# Reading a minibinder's interface with a PTS EIIB domain

The target is a PTS EIIB type-2 domain-containing protein from Eubacteriales.

Target sequence: MGRTVKLMVACGSGIATSTHAASIVQEYMDERKIPISIMTCSVQDLANRLTGCDVILSTAQVSFESGLPVFNGVPLLTGVGDEELLEKLAEKIKEISEKN

Starting minibinder, 78 residues: RFLNILEEVKRLSDSPYVLTIADQLAIRAKKYGISDREAIEIALEGLSDFHYEFAQKHPDDYDVLNAVREFMRILRNN

Structure prediction before any mutation:
């Protein structure tokens, strides 16, 4: 088993939205026994919150270059396309976890 | 009530996207125990972002774009 990957979940509106998206991801990864550490922030704070993060999941556009993989989180809020998103996210997380 | 709003949306719309989103939002609100206020906030952000992204890819699909806009209007007014 590789290291625990650190995911930042960023949303454009209030804390309820990012907390909800984070809960969906945490449940998905727990069911599949994929260790993950999830943090949340607003998109406005994202550039200042990247220390130690491996992956970004954002429901709003990320207008700056982070140097990290960025996933579109909108499917987690609408429920349309969320399974495909979660599969791709899990694949990337496992890849990162195993490279270290 | 958030769930009652979703049923009204489903009665007013023929859009498969709106019907699917409404069904998924109902499932999520029940599963995670989200308050009506939080559920509306989450739905409005998700629909707004979906509408923007859909318009970029399908700017001429007025049926879907208008249906999503109406969904948001109903949520804001309840």
């Amino acid at each position: 088993m590789g290291r625990t990957v650190k995911l930042m979940v960023a949303c454009g509106s209030g804390i309820a939205t990012s907390t909800h998206a984070a809960s969906i991801v945490q449940e998905y990864m727990d069911e599949r026994k994929i260790p993950i550490s999830i943090m949340t922030c607003s998109v406005q704070d994202l550039a200042n919150r990247l220390t130690g993060c491996d992956v970004i999941l954002s429901t709003a556009q990320v207008s700056f270059e982070s140097g990290l993989p960025v996933f579109n989180g909108v499917p987690l809020l609408t429920g349309v396309g969320d399974e495909e998103l979660l599969e791709k996210l899990a694949e990337k997380i496992k890849e990162i976890s195993e490279k270290n | 009530r958030f769930l009652n709003i979703l049923e009204e949306v489903k009665r007013l719309s023929d859009s498969p996207y709106v019907l699917t989103i409404a069904d998924q939002l109902a499932i999520r609100a029940k599963k995670y125990g989200i308050s009506d206020r939080e559920a509306i906030e989450i739905a409005l952000e998700g629909l707004s972002d979906f509408h923007y992204e859909f318009a970029q890819k399908h700017p001429d699909d007025y049926d879907v774009l208008n249906a999503v806009r109406e969904f948001m209007r109903i949520l804001r007014n309840n």

The target's site includes a loop at Gly12–Gly14, a helical surface from Ala16 to Glu27, and a largely nonpolar stretch from Val74 to Val80, followed by Asp82. The binder meets it with helices 2 and 3.

All structures and outcomes here are inferred from computational prediction, not measured. Each round alters the working design, the best so far, and only favorable rounds carry forward.

## Round 1: p.Ile21His

What does histidine do at position 21 of helix 2? It is computed to be unfavorable. Like isoleucine, it rests against target Thr78, and it also reaches Val80. Neighboring binder residues gain contacts too, although Ile42 loses target Ala16. A polar ring may suit this patch less than a branched hydrocarbon.

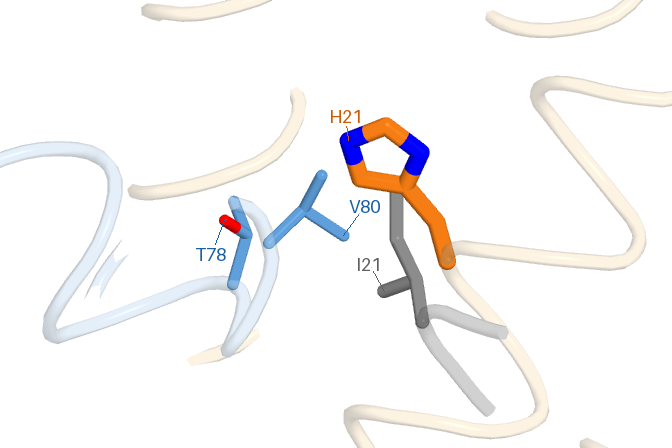
p.Ile21His beside target Thr78 and Val80, with the old side chain gray, the new one orange and target residues blue. Dashes in these pictures mark polar contacts in a single prediction; some don't hold up in repeat predictions, and the text doesn't count them.

## Round 2: p.Tyr52Phe

Does removing the hydroxyl from binder Tyr52 matter? The computed effect is neutral, so tyrosine stays. Either ring only grazes target Gln61 from helix 3, which probably leaves the hydroxyl little to do.

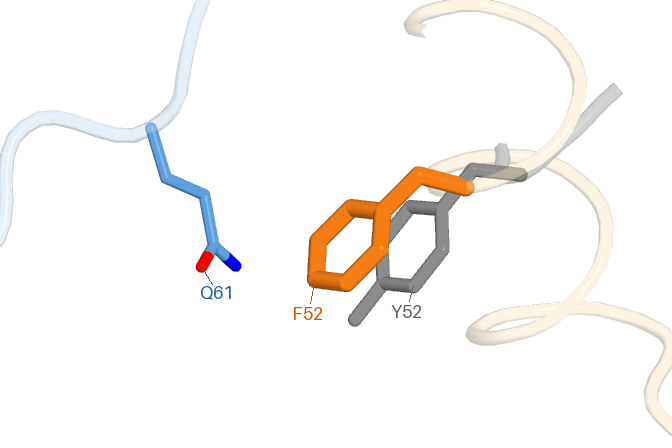
p.Tyr52Phe near target Gln61.

## Round 3: p.Arg28His + p.Phe50Asn

How does the binder fare with His28 and Asn50? The pair is computed to be strongly unfavorable, and no reliable placement emerges. Previously, Arg28 on helix 2 hydrogen-bonds to the target's Leu76 backbone and forms a salt bridge with its Asp82, while Phe50 on helix 3 brushes target Val74 and Thr78. Shorter, mostly uncharged histidine is unlikely to keep arginine's bonds, but either replacement could contribute.

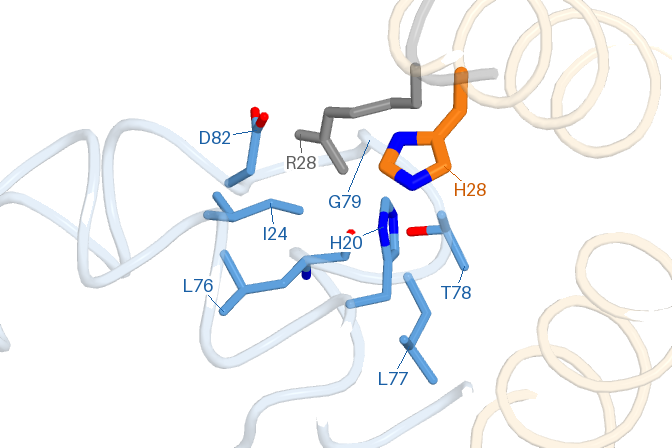
p.Arg28His with target residues including Leu76 and Asp82.

## Round 4: p.Ile34Gln + p.Asp49Tyr

What about glutamine in the binder's connecting loop and tyrosine on helix 3? Together they are computed to be neutral, and neither is kept. Gln34 trades isoleucine's packing on target His20 for a hydrogen bond. Tyr49 retains aspartate's contact with target Val74 and adds Thr59 and Ala60. The effects may be small or may cancel.

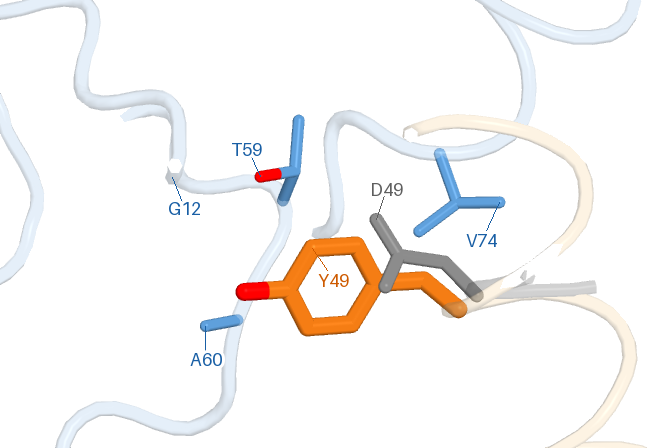
p.Asp49Tyr beside target Thr59, Ala60 and Val74.

## Round 5: p.Tyr32Phe + p.Glu38Asp

What follows from trimming two binder side chains to Phe32 and Asp38? This is computed to be favorable, and both enter the working design. On helix 2, Phe32 gives up tyrosine's hydrogen bond to target Glu27, keeps His20 and Ile24, and adds Ser23. On helix 3, Asp38 touches target Ala16 as glutamate does. A purely nonpolar ring may sit better here, though neither replacement is tested alone.

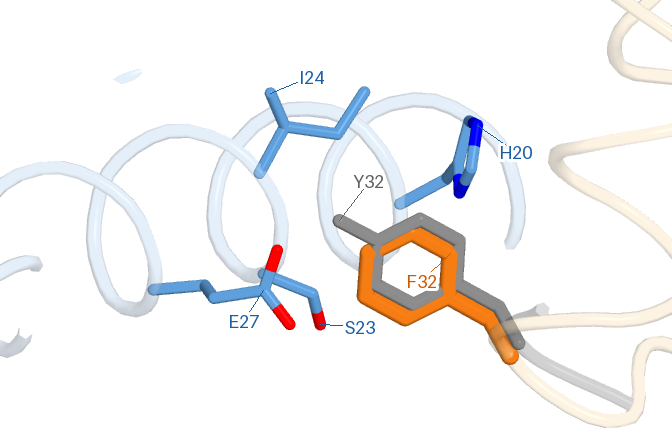
p.Tyr32Phe among target His20, Ser23, Ile24 and Glu27.

## Round 6: p.Phe32Asn + p.Phe50Leu

What if two binder phenylalanines become Asn32 and Leu50? The result is computed to be highly unfavorable. Asn32 scarcely meets target His20, whereas the ring covers His20, Ser23 and Ile24. Leu50 settles against target Val74, but binder Lys31 loses its salt bridge to target Glu27, amid other shifts. Lost aromatic packing is plausibly part of the cost.

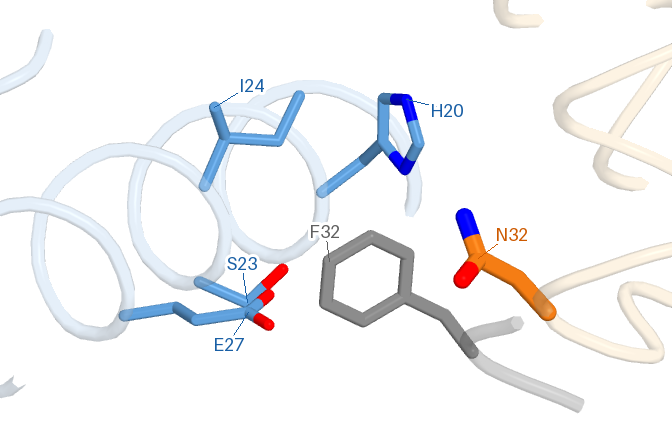
p.Phe32Asn with target His20, Ser23, Ile24 and Glu27.

## Round 7: p.Asp49Gln

How does glutamine compare with aspartate at binder position 49? It is computed to be favorable and is carried forward. Gln49 keeps target Val74 and adds Thr59, while binder Tyr52 now leans on target Gln61. A longer, uncharged side chain may span this patch more comfortably.

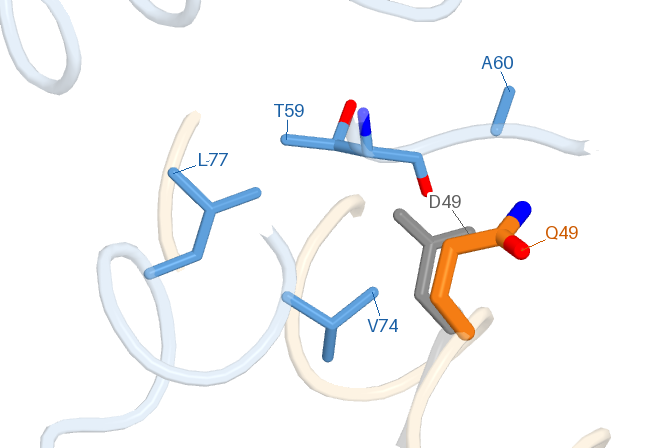
p.Asp49Gln near target Thr59, Ala60 and Val74.

## Round 8: p.Ile42Leu

Does swapping binder Ile42 for its isomer make a difference? Leucine is computed to be strongly unfavorable. From helix 3, isoleucine touches target Ala16, Thr17 and His20, while leucine misses Ala16. That small loss hardly explains so large an effect, but the site may be sensitive to where the side chain branches.

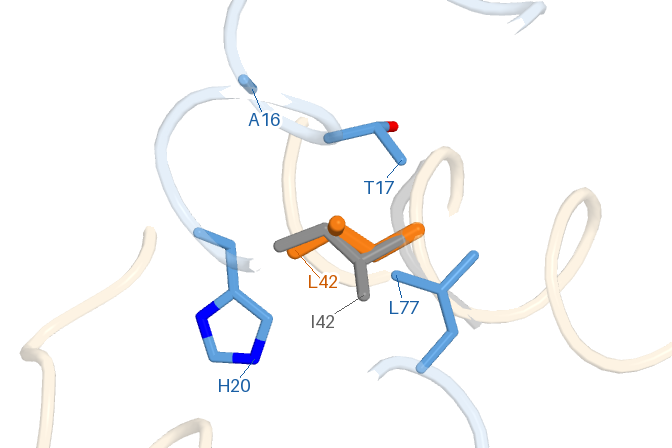
p.Ile42Leu beside target Ala16, Thr17 and His20.

## Round 9: p.Leu25Met + p.Glu53Gln

What do Met25 on helix 2 and Gln53 on helix 3 do together? They are computed to be favorable, and the working design takes both. Methionine skims target Leu77 and Thr78, where leucine skims only Leu77. Gln53 preserves glutamate's hydrogen bond to target Asn72 and its packing on Val74. Such similar contacts leave the gain unexplained.

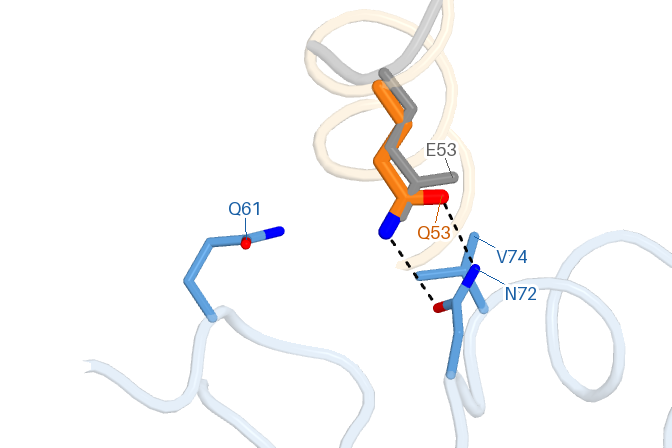
p.Glu53Gln with target Gln61, Asn72 and Val74.

## Round 10: p.Arg28Leu + p.Gln49Asp

How does the binder respond to Leu28 and a return to Asp49? The combination is computed to be severely unfavorable, leaving its position on the target uncertain. Leucine's side chain cannot reproduce arginine's bonds to target Leu76 and Asp82. Aspartate undoes round 7, removing a glutamine that now touches target Thr59, Ala60 and Val74. Both losses may matter.

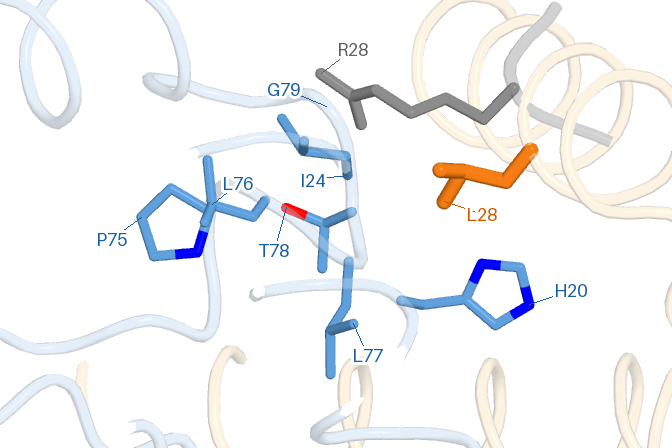
p.Arg28Leu with target residues including His20, Ile24 and Leu76.

## Round 11: p.Gln24Lys

What does a positive charge at position 24 of helix 2 change? Lysine is computed to be neutral, so glutamine remains. Both lie against target Gly79, and lysine adds a hydrogen bond to that backbone and a salt bridge to target Asp82. The cost of shedding water and ordering a flexible side chain may offset these bonds.

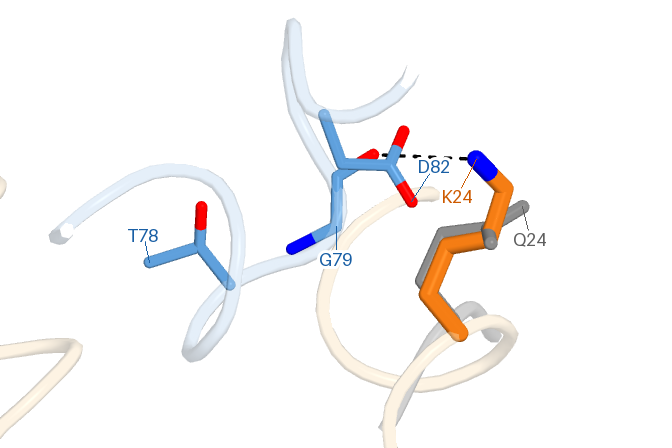
p.Gln24Lys near target Thr78, Gly79 and Asp82.

## Round 12: p.Phe32Asn

What does binder Asn32 do by itself? It is computed to be unfavorable. The ring's packing across target His20, Ser23, Ile24 and Glu27 shrinks to a glancing touch on His20, although binder Ile42 gains target Leu77. This suggests that the target helix prefers broad nonpolar cover.

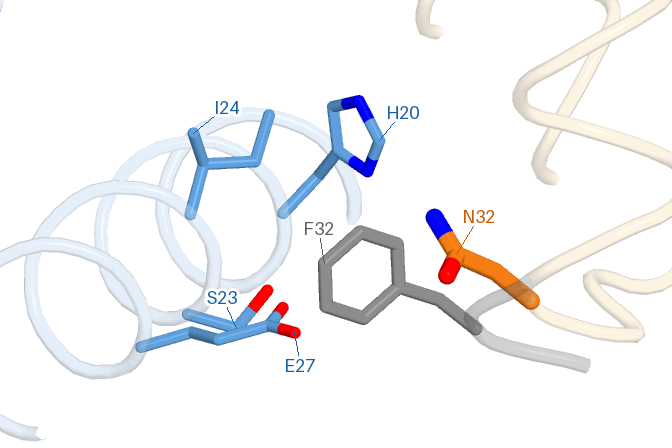
p.Phe32Asn beside target His20, Ser23, Ile24 and Glu27.

## Round 13: p.Arg1Ser

Does serine at the binder's N-terminus have an effect? It is computed to be favorable and joins the working design. Neither arginine nor serine makes a lasting target contact from this loop, so the contacts offer no explanation.

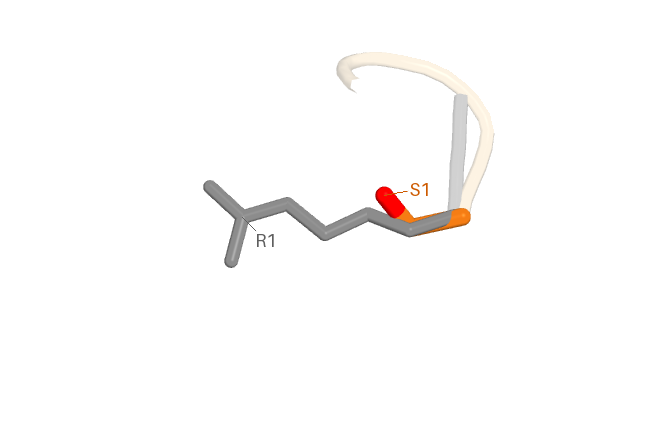
p.Arg1Ser, with no target residue close enough to draw.

## Round 14: p.Glu45Asn

What happens when Glu45 on helix 3 becomes asparagine? The computed outcome is essentially unchanged, and glutamate stays. Glu45 hydrogen-bonds to the target's Gly12 and Ser13 backbone and its Ser13, Thr17 and Thr59 side chains. Asn45 keeps only the bonds to the Ser13 backbone and Thr17. Binder Glu41 may compensate through new backbone bonds to target Ala16 and Thr17.

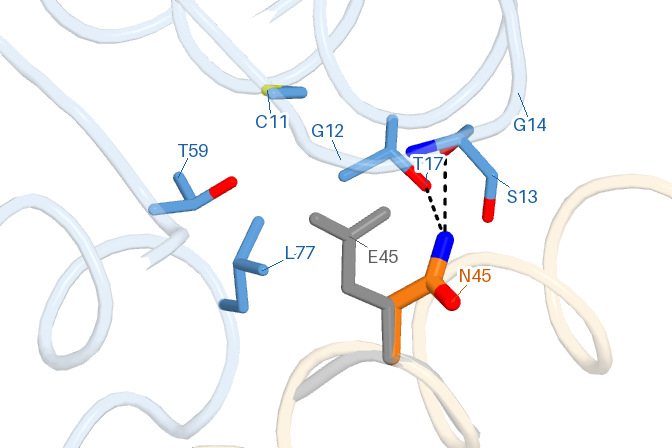
p.Glu45Asn with target residues including Gly12, Ser13, Thr17 and Thr59.

## Round 15: p.Arg28Ser + p.Gln49Leu

Where do Ser28 and Leu49 leave the binder? This pairing is computed to be unfavorable. Serine hydrogen-bonds to target His20 but lacks arginine's links to Ile24, Leu76 and Asp82. Leu49 keeps target Thr59 and Val74 but loses Ala60, and binder Glu45 also sheds contacts. Lost reach and charge at position 28 may contribute, though their share is unknown.

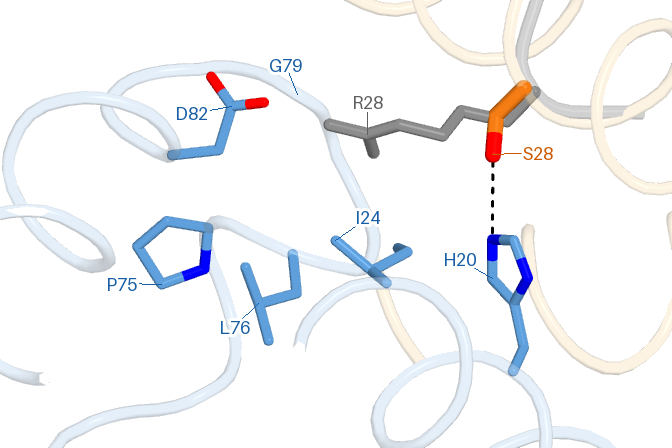
p.Arg28Ser with target residues including His20, Leu76 and Asp82.

## Round 16: p.Ile42Leu

How does Leu42 fare now that the binder carries Ser1, Met25 and Gln53? Again it is computed to be strongly unfavorable. It keeps target Thr17 and His20 but loses Ala16, and binder Phe32 slips off target Ser23. The repeat supports a preference for isoleucine's shape.

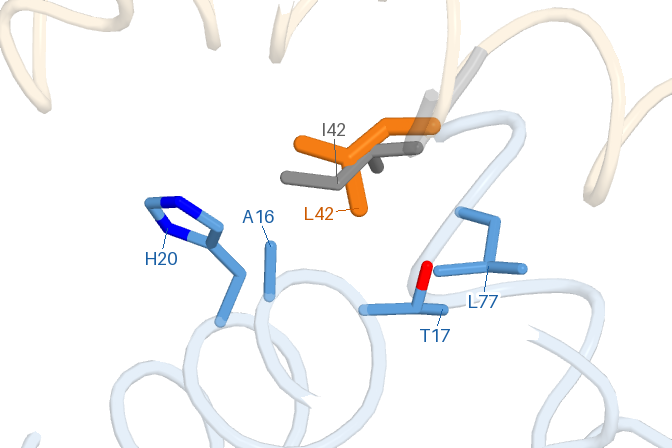
p.Ile42Leu among target Ala16, Thr17, His20 and Leu77.

## Round 17: p.Arg28Lys

How does lysine compare with binder Arg28? The exchange is computed to be neutral, and arginine is retained. Lysine keeps the packing on target Ile24 and the salt bridge to Asp82, without the His20 contact or Leu76 hydrogen bond. A long, positively charged side chain therefore seems to be the main requirement.

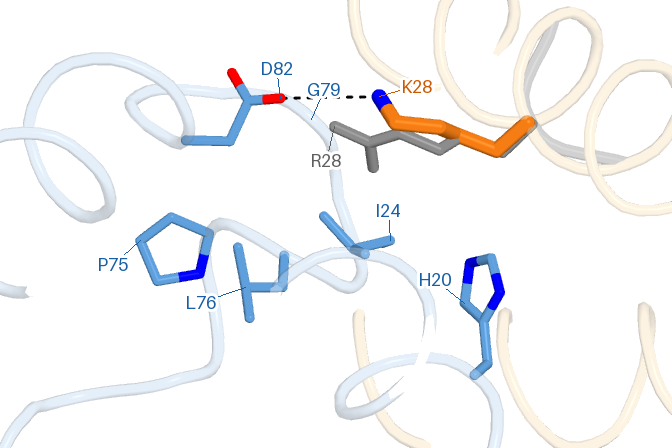
p.Arg28Lys with target residues including Ile24, Leu76 and Asp82.

## Round 18: p.Ile21Asn + p.Phe32Asn

What comes of placing asparagine at both 21 and 32 on helix 2? The effect is computed to be highly unfavorable. Asn21 touches target Val80 instead of Thr78, Asn32 only grazes target His20, and binder Gln53 loses target Val74. The drop exceeds that for Asn32 alone in an earlier working design, suggesting that Ile21's nonpolar packing also counts.

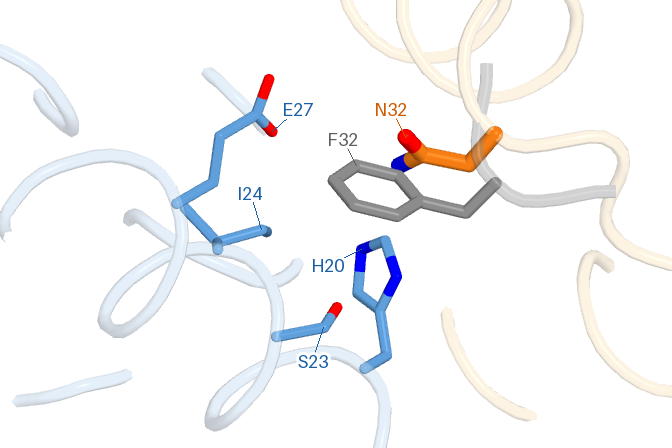
p.Phe32Asn near target His20, Ser23, Ile24 and Glu27.

## Round 19: p.Glu45Asp + p.Gln49Asp

What do aspartates at 45 and 49 on helix 3 do? They are computed to be unfavorable. Asp45 still hydrogen-bonds to target Ser13 and Thr17 but loses the loop backbone and Thr59. Asp49 touches only target Val74, giving up Thr59 and Ala60. Shorter reach may hurt at both positions, though reversing round 7 could be enough.

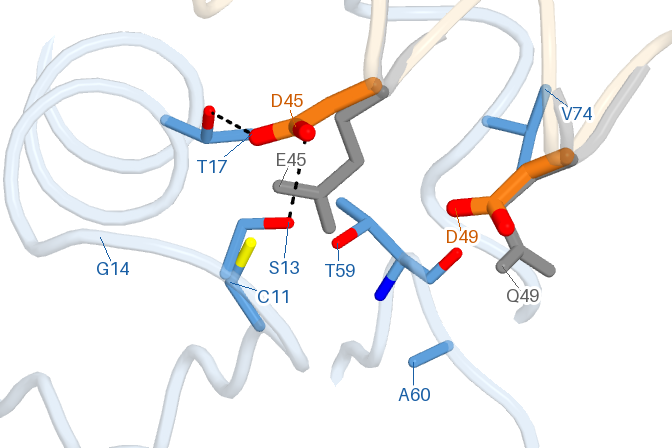
p.Glu45Asp + p.Gln49Asp with target residues including Ser13, Thr17, Thr59 and Val74.

## The resulting design

The best of the series is the working design from round 13, computed to be far more favorable than the start. It carries p.Arg1Ser + p.Leu25Met + p.Tyr32Phe + p.Glu38Asp + p.Asp49Gln + p.Glu53Gln, and its interface is predicted with confidence.

Final sequence: SFLNILEEVKRLSDSPYVLTIADQMAIRAKKFGISDRDAIEIALEGLSQFHYQFAQKHPDDYDVLNAVREFMRILRNN

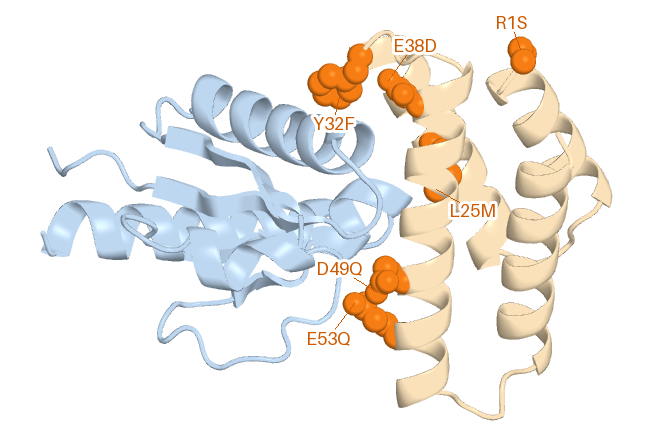
The final complex, with the target pale blue, the binder pale orange and side chains that differ from the start as orange spheres.

## What this target wants from a binder

On binder helix 2, the predictions favor nonpolar Ile21 against target Thr78, arginine or lysine at 28 reaching target Asp82, and an aromatic ring at 32 over target His20 and Ile24.

On helix 3, they favor isoleucine at 42 against target Ala16, Thr17 and His20, and glutamine at 49 across target Thr59 and Val74. Glutamate or asparagine serves at 45, bonding to target Ser13 and Thr17. Gln53 bonds to target Asn72, though its benefit, like that of Met25 and Asp38, is seen only in a pair.

The predictions argue against leucine at binder position 42, histidine at 21, asparagine at 32 and aspartate at 49, and every pair that removes the long positive side chain at 28 fares worse. Extra contacts alone, as with binder Lys24, do not ensure better predicted binding.